Side-chain substitutions in a minibinder against a DUF4219 domain-containing protein

The binder covered a largely helical surface of a DUF4219 domain-containing protein from Pentapetalae, where aromatic and aliphatic side chains lay between charged residues and loops. The binder itself was a 90-residue chain with four helices. All structures were computed, and each outcome was inferred from how the modelled interface was rated, with nothing measured.

Target sequence: MSFSTPPPPIFTGENYNIWAVKMKTYLQAHDLWSVVLADTEPSPLRANPTIPQIKQHNEDTVKKYKAMSCLQNGVSDIIFIRIMACDTPK

Starting binder sequence: SSEDAELLVEILKILILYANGEAPERFMRRLERRGITLDRIIRRLERILERIESRDPSEMSPAEVAADRETISFLRAIISMLREIREEQQ

The two are predicted to dock like this:
Amino acid sequence: MSFSTPPPPIFTGENYNIWAVKMKTYLQAHDLWSVVLADTEPSPLRANPTIPQIKQHNEDTVKKYKAMSCLQNGVSDIIFIRIMACDTPK
Amino acid sequence: SSEDAELLVEILKILILYANGEAPERFMRRLERRGITLDRIIRRLERILERIESRDPSEMSPAEVAADRETISFLRAIISMLREIREEQQ
């Protein structure tokens, strides 16, 4: 069995409260809930960063994008696409 | 659009925080500084819902009808929760 990340819970318009609890649990299990709760941006790197500062910045940035990806994938692709298309003239 | 995708993520954050008993005040204040209010979010979602509901099913495939039905259910759930949050702020 691989150690691939299981997909986050998907909300389909039913059981919103259950989906919200499952998504929080999923984010906690991946150490991402604090990122959502605090809602902070990674500090920009200084002009002459040390190696630990670069490492910390990269870790914070990866966590930001991981949390964003989890939330986006918590909505089915069909719903996501339909919502985005409705506000774009074509 | 990329702005619509980012807004959806921010809406999901509000909903997850609210459903889990967290106070999303800081997050919502950040949106308000950008001119994005809860009323504006709800109206935007209501317009999307109206556009999807106005589509003629006779001009759509069964897959498209099912996708619209799923999206309608999702939007109604989100709008309902956002209205509840709005009422608690009054």
């Amino acid at each position: 069995m691989s150690f691939s990340t299981p997909p986050p819970p998907i909300f389909t318009g039913e059981n919103y409260n259950i989906w919200a609890v499952k998504m929080k649990t999923y984010l906690q299990a991946h150490d991402l809930w604090s990122v959502v709760l605090a809602d902070t941006e990674p500090s920009p790197l200084r002009a002459n960063p040390t190696i630990p500062q670069i490492k910390q910045h990269n870790e914070d940035t990866v966590k930001k994008y991981k949390a964003m990806s989890c939330l986006q994938n918590g909505v089915s692709d069909i719903i996501f696409i339909r919502i985005m298309a409705c506000d774009t003239p074509k | 659009s990329s702005e619509d995708a980012e807004l959806l993520v921010e809406i999901l954050k509000i909903l997850i925080l609210y459903a889990n008993g967290e106070a999303p005040e800081r997050f919502m204040r950040r949106l308000e500084r950008r001119g994005i209010t809860l009323d504006r979010i709800i109206r935007r979602l209501e317009r999307i819902l109206e556009r999807i509901e106005s589509r003629d099913p006779s001009e759509m495939s069964p897959a498209e009808v099912a996708a619209d039905r799923e999206t309608i259910s999702f939007l109604r759930a989100i709008i309902s929760m956002l209205r509840e949050i709005r009422e608690e702020q009054q």

The binder's first helix ran past the target's Phe80, Leu71, Trp19, Trp33 and Tyr16. Its second helix approached the target's Asp39, its third met Cys86, and its fourth lay against Phe11, Ile79 and Arg82. Each round made one or more substitutions in the binder and was compared with the parent sequence, the best design up to that point.

The first round put proline in place of Ser2, and predicted binding was unchanged. At the start of the first helix, serine had made no consistent contact, and proline only grazed the target's Met84. A helix's first turn usually tolerates proline, but the substitution was not kept.

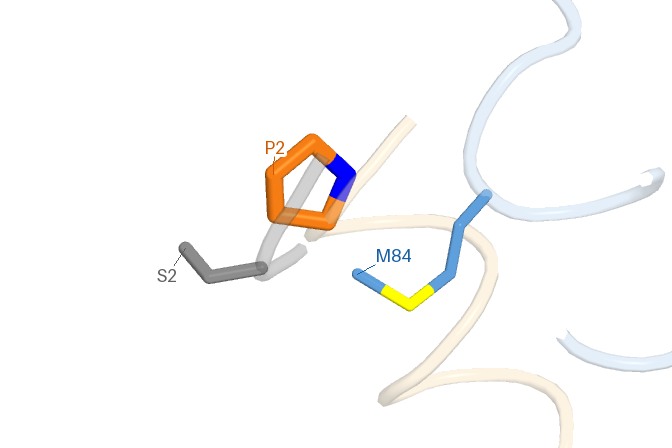
Proline in place of Ser2 beside the target's Met84, with the old side chain gray, the new one orange and target residues blue, as in all the close-ups. Throughout, dashed lines are the polar contacts of just the one model drawn; some don't hold up in repeat predictions, and the text doesn't count them.

With glycine in place of Ala19, the design ranked better and became the parent sequence. Alanine, late in the first helix, had rested against the target's Tyr16, whereas glycine made a backbone hydrogen bond to it. Removing the methyl group may have let the helix settle closer to the ring, although that bond had also appeared in the first round without benefit. New contacts elsewhere, including the binder's Ala77 against the target's Gly13, may have contributed.

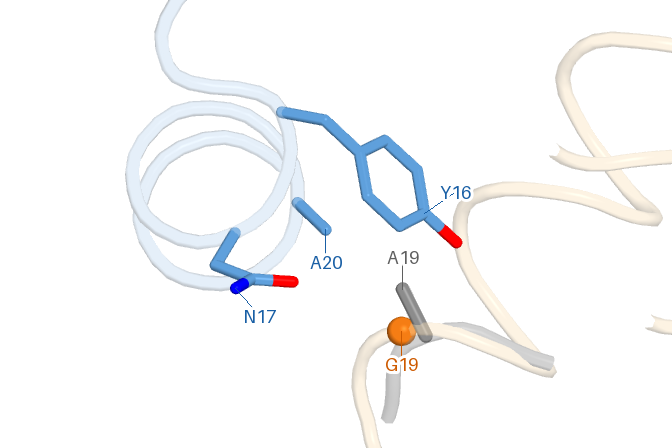
Glycine in place of Ala19, with the target's Tyr16, Asn17 and Ala20.

Methionine in place of Asp4 made the modelled interaction stronger and was carried forward. Aspartate, early in the first helix, had only skimmed the target's Ile83, Cys86 and Thr88, while methionine lay against Ile83 and Asp87. A flexible nonpolar chain plausibly suited this spot better than a carboxylate near the target's own acid. The binder's Arg44 also gained a salt bridge to Asp87, and its Ile48 reached Ile83 and Asp87.

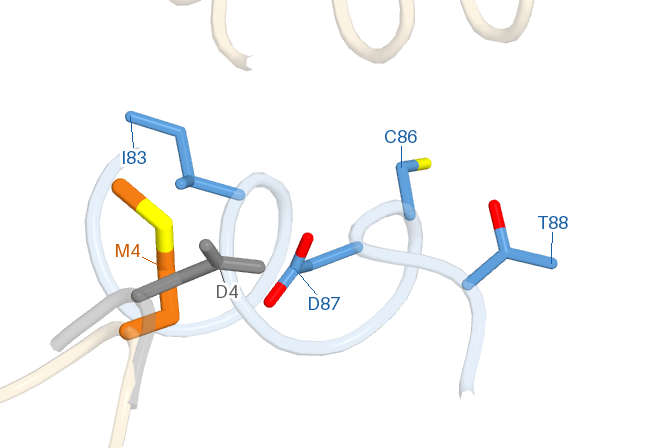
Methionine in place of Asp4, with the target's Ile83, Cys86, Asp87 and Thr88.

Leucine in place of Ile52 left predicted binding where it was. In the third helix, isoleucine had touched the target's Arg82 and Cys86, and leucine retained only Cys86. The exact shape of this side chain seemed to matter little, and the parent sequence stood.

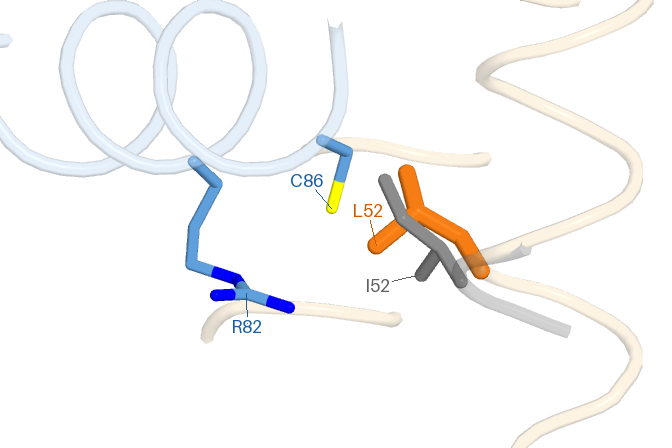
Leucine in place of Ile52, with the target's Arg82 and Cys86.

Isoleucine in place of Glu70, in the fourth helix, ranked level with the parent sequence and was set aside. Glutamate had leaned on the target's Ile79, and isoleucine added Ile78. The extra nonpolar contact was perhaps too peripheral to count.

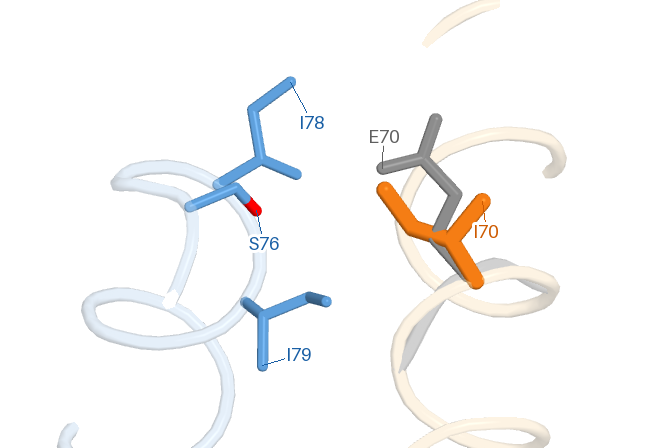
Isoleucine in place of Glu70, with the target's Ser76, Ile78 and Ile79.

Tryptophan in place of Arg55 was expected neither to help nor to hurt. The arginine, in the loop after the third helix, had sat close to the like charge of the target's Arg82. Tryptophan removed that pairing but hardly reached Arg82, suggesting that any repulsion had been mild. Arginine stayed.

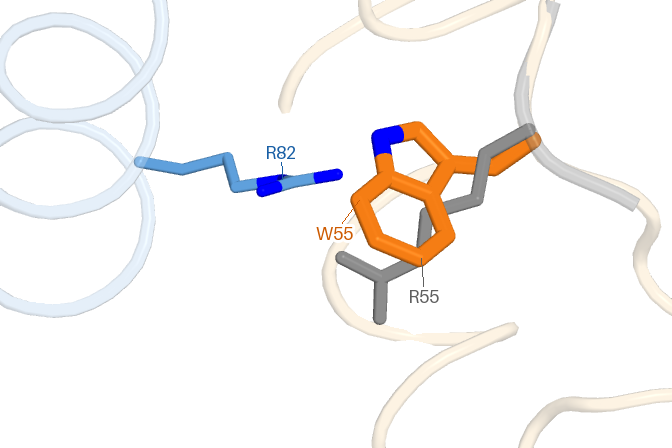
Tryptophan in place of Arg55, with the target's Arg82.

The next round combined asparagine in place of Arg30, leucine in place of Ile52 and alanine in place of Leu75, with no net change in predicted binding. Position 30, in the second helix, lost its salt bridge to the target's Asp39, and position 52 again lost Arg82. Position 75, in the fourth helix, withdrew from the target's Ile83. None of these contacts appeared essential, and none of the substitutions was kept.

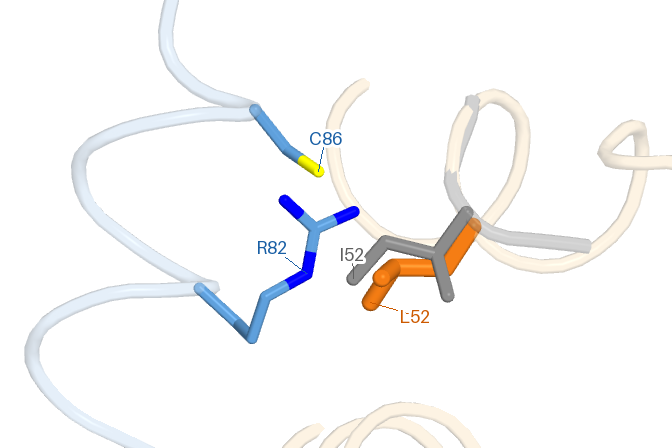
Leucine in place of Ile52, with the target's Arg82 and Cys86.

Alanine in place of Val9, glutamate in place of Ile52 and leucine in place of Glu70 together ranked about the same as the parent sequence, which was retained. Valine, in the first helix, had nestled against the target's Met68, Leu71 and Gln72, which alanine scarcely reached. Glutamate kept isoleucine's contacts and added a salt bridge to the target's Arg82, while leucine stayed on Ile79. Gains and losses may have cancelled, or each may have been small.

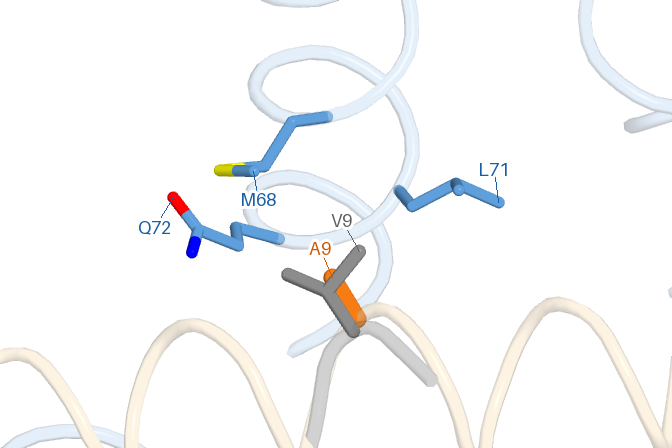
Alanine in place of Val9, with the target's Met68, Leu71 and Gln72.

Serine in place of Leu12, leucine in place of Lys13 and methionine in place of Ile48 reduced predicted binding and were discarded. Midway along the first helix, Leu12 had fitted against the target's Trp19, Leu71 and Val75, and serine made only glancing contact with the first two. The new leucine kept the target's Leu71 and added Val36, and methionine kept the partners of Ile48. A small polar residue in a hydrophobic site was the likeliest cause, although it was not tested alone.

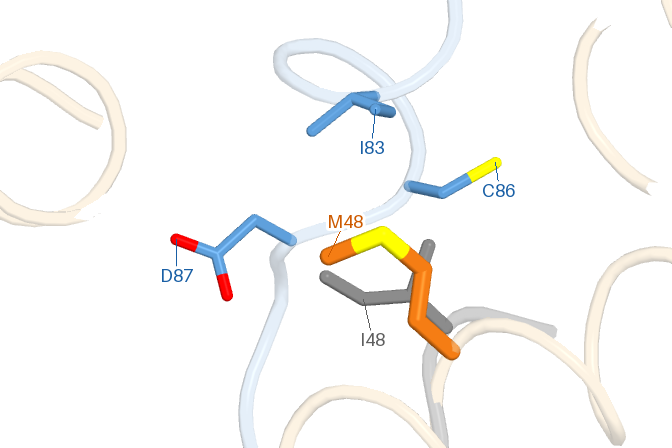
Methionine in place of Ile48, with the target's Ile83, Cys86 and Asp87.

With lysine in place of Arg51, the modelled interaction held steady. Arginine, in the third helix, had hydrogen-bonded to the target's Thr88, and lysine did so too while also bonding to its backbone. Either long, basic donor apparently served, and arginine remained.

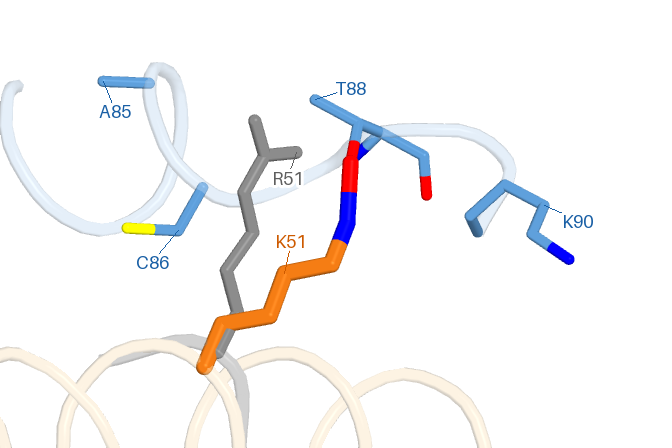
Lysine in place of Arg51, with the target's Ala85, Cys86, Thr88 and Lys90.

Tyrosine in place of Leu75 made no difference to the ranking and was not adopted. Leucine had rested on the target's Ile83, which the larger ring only brushed. The binder's Ser1 gained backbone hydrogen bonds to Ile83 and Met84, while its Arg44 lost the salt bridge to Asp87, possibly an even trade.

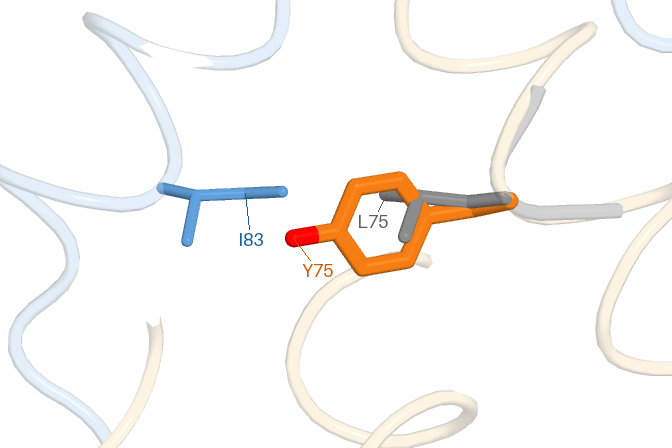
Tyrosine in place of Leu75, with the target's Ile83.

A design with isoleucine in place of Leu17, valine in place of Ile52 and methionine in place of Leu75 was predicted to bind about as well as the parent sequence. Position 17, in the first helix, kept the target's Leu37 but lost Trp33. Valine kept Cys86 but lost Arg82, and methionine preserved the Ile83 contact. These sites seemed to tolerate conservative nonpolar exchanges, but none was carried forward.

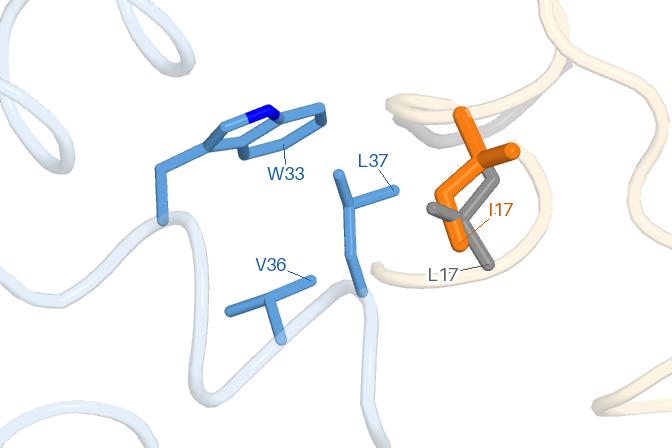
Isoleucine in place of Leu17, with the target's Trp33, Val36 and Leu37.

Aspartate in place of Asn20, glutamate in place of Asp68 and valine in place of Leu75 left predicted binding unchanged. At the end of the first helix, position 20 traded a hydrogen bond to the backbone of the target's Ala20 for a salt bridge to Lys24, perhaps of similar worth. Glutamate, in the fourth helix, maintained the salt bridge to the target's Arg82, and valine still met Ile83. The parent sequence stood.

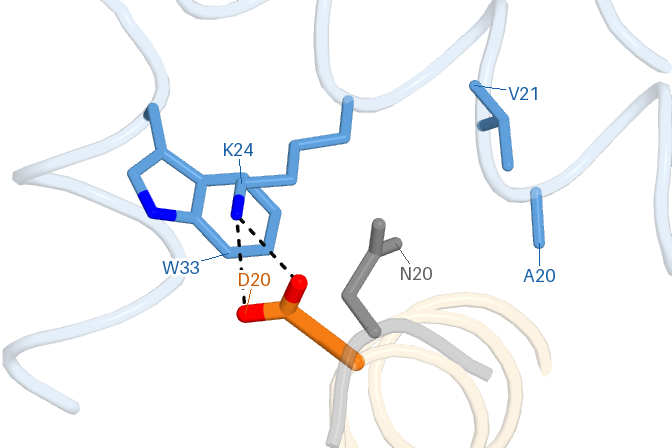
Aspartate in place of Asn20, with the target's Ala20, Val21, Lys24 and Trp33.

Alanine in place of Val9, arginine in place of Lys13 and arginine in place of Ser73 improved predicted binding, and all three entered the parent sequence. Lysine had lain against the target's Leu71, whereas Arg13 rested on Val36 and hydrogen-bonded to the backbones of Val36 and Ala38. Serine, in the fourth helix, had barely reached the target loop from Thr12 to Glu14. Arg73 bonded to the Thr12 backbone and formed a salt bridge with Glu14. Alanine again loosened the contacts with the target's Met68, Leu71 and Gln72. Arginine's reach and multiple donors offered a plausible explanation, but no substitution could be credited individually.

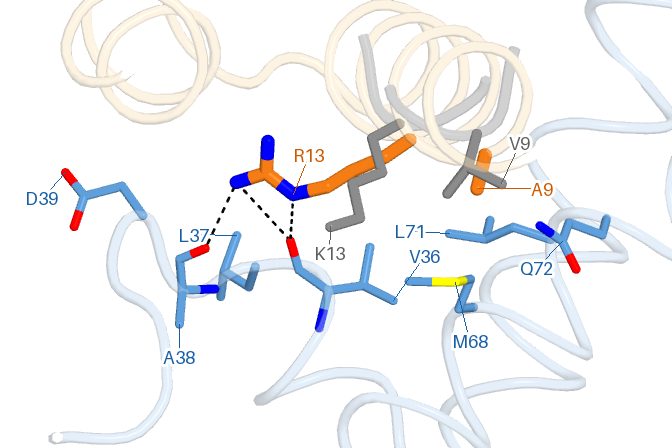
Arginine in place of Lys13 and alanine in place of Val9, with the target's Val36, Leu37, Ala38, Asp39, Met68, Leu71 and Gln72.

Histidine in place of Leu15, in the first helix, weakened the modelled interaction and was dropped. It kept leucine's backbone hydrogen bond to the target's Tyr16 and added contact with that residue, so the local contacts did not explain the result. Elsewhere, the binder's Leu12 lost the target's Gly74, Arg73 lost its bond to Thr12, and Ala77 lost Gly13. The polar ring may have shifted how the binder sat.

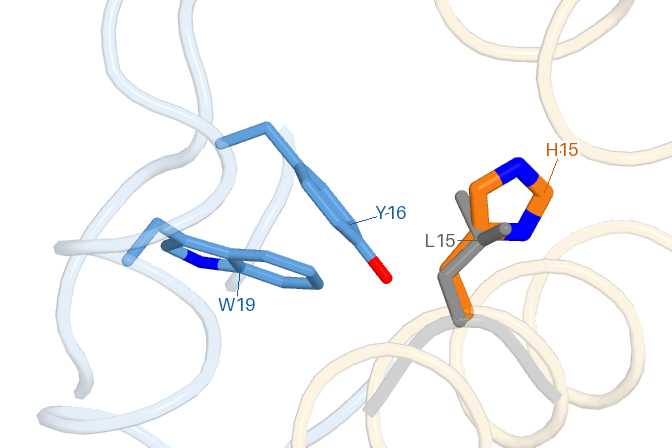
Histidine in place of Leu15, with the target's Tyr16 and Trp19.

Methionine in place of Leu17, glycine in place of Glu70 and methionine in place of Leu75 ranked alongside the parent sequence and were not kept. Position 17 moved from the target's Trp33 and Leu37 to Val36, glycine largely gave up Ile79, and position 75 stayed on Ile83. This again suggested that all three positions were permissive.

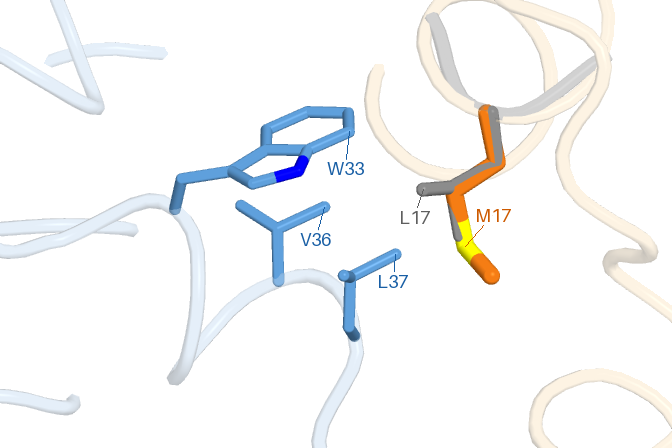
Methionine in place of Leu17, with the target's Trp33, Val36 and Leu37.

With phenylalanine in place of Leu12, phenylalanine in place of Ile16 and tyrosine in place of Phe74, the design was predicted to bind far worse and was rejected. The ring at position 12 kept leucine's partners and added the target's Phe11. The ring at position 16, also in the first helix, extended beyond the target's Trp19, Met23 and Trp33 to Lys24, Leu27 and Val36. Tyrosine, in the fourth helix, gained a hydrogen bond to the target's Gly74 backbone but lost Ile83. The added bulk probably crowded an already filled core, since the binder's Leu8, Leu17 and Ile52 also lost contacts, but the effects of the three substitutions could not be separated.

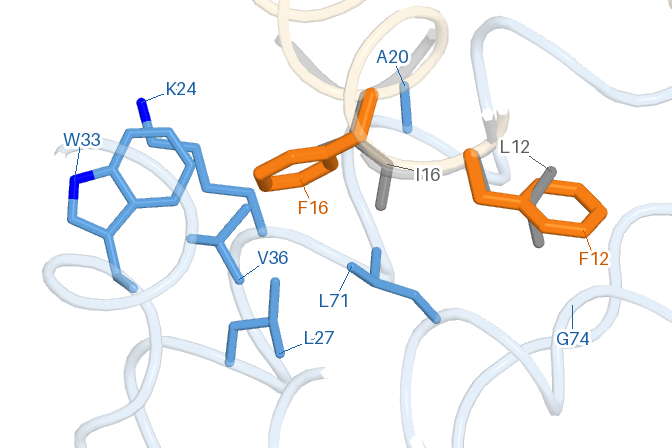
Phenylalanine in place of both Ile16 and Leu12, with the target's Ala20, Lys24, Leu27, Trp33, Val36, Leu71 and Gly74.

The best design overall carried Met4, Ala9, Arg13, Gly19 and Arg73. It ranked far better than the starting binder, and its interface was predicted with confidence.

Final binder sequence: SSEMAELLAEILRILILYGNGEAPERFMRRLERRGITLDRIIRRLERILERIESRDPSEMSPAEVAADRETIRFLRAIISMLREIREEQQ

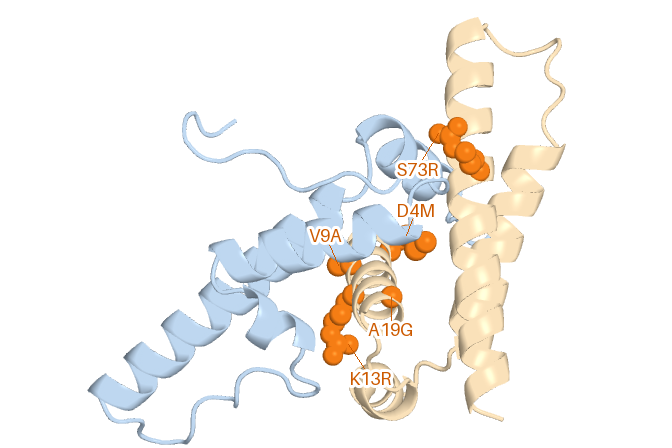
The final complex, with the target pale blue, the binder pale orange and the side chains that differ from the start as orange spheres.

The predictions favored a binder with a snug nonpolar core: Leu12 against the target's Trp19, Leu71 and Val75, Ile16 against Trp19, Met23 and Trp33, and Phe74 against Phe11, Val75, Ile79 and Ile83. Around it, they favored methionine at binder position 4 beside the target's Ile83, and glycine at 19 and leucine at 15 beside Tyr16. Arginines at binder positions 13 and 73, reaching the target's backbone and Glu14, were favored as a set with alanine at 9.

Binder positions 17, 52, 70 and 75 accepted varied side chains with no predicted gain, and designs adding a salt bridge to the target's Arg82 or Lys24 ranked no better. The predictions argued against histidine at binder position 15, against enlarging the three core residues together and, less certainly, against a small polar residue at 12.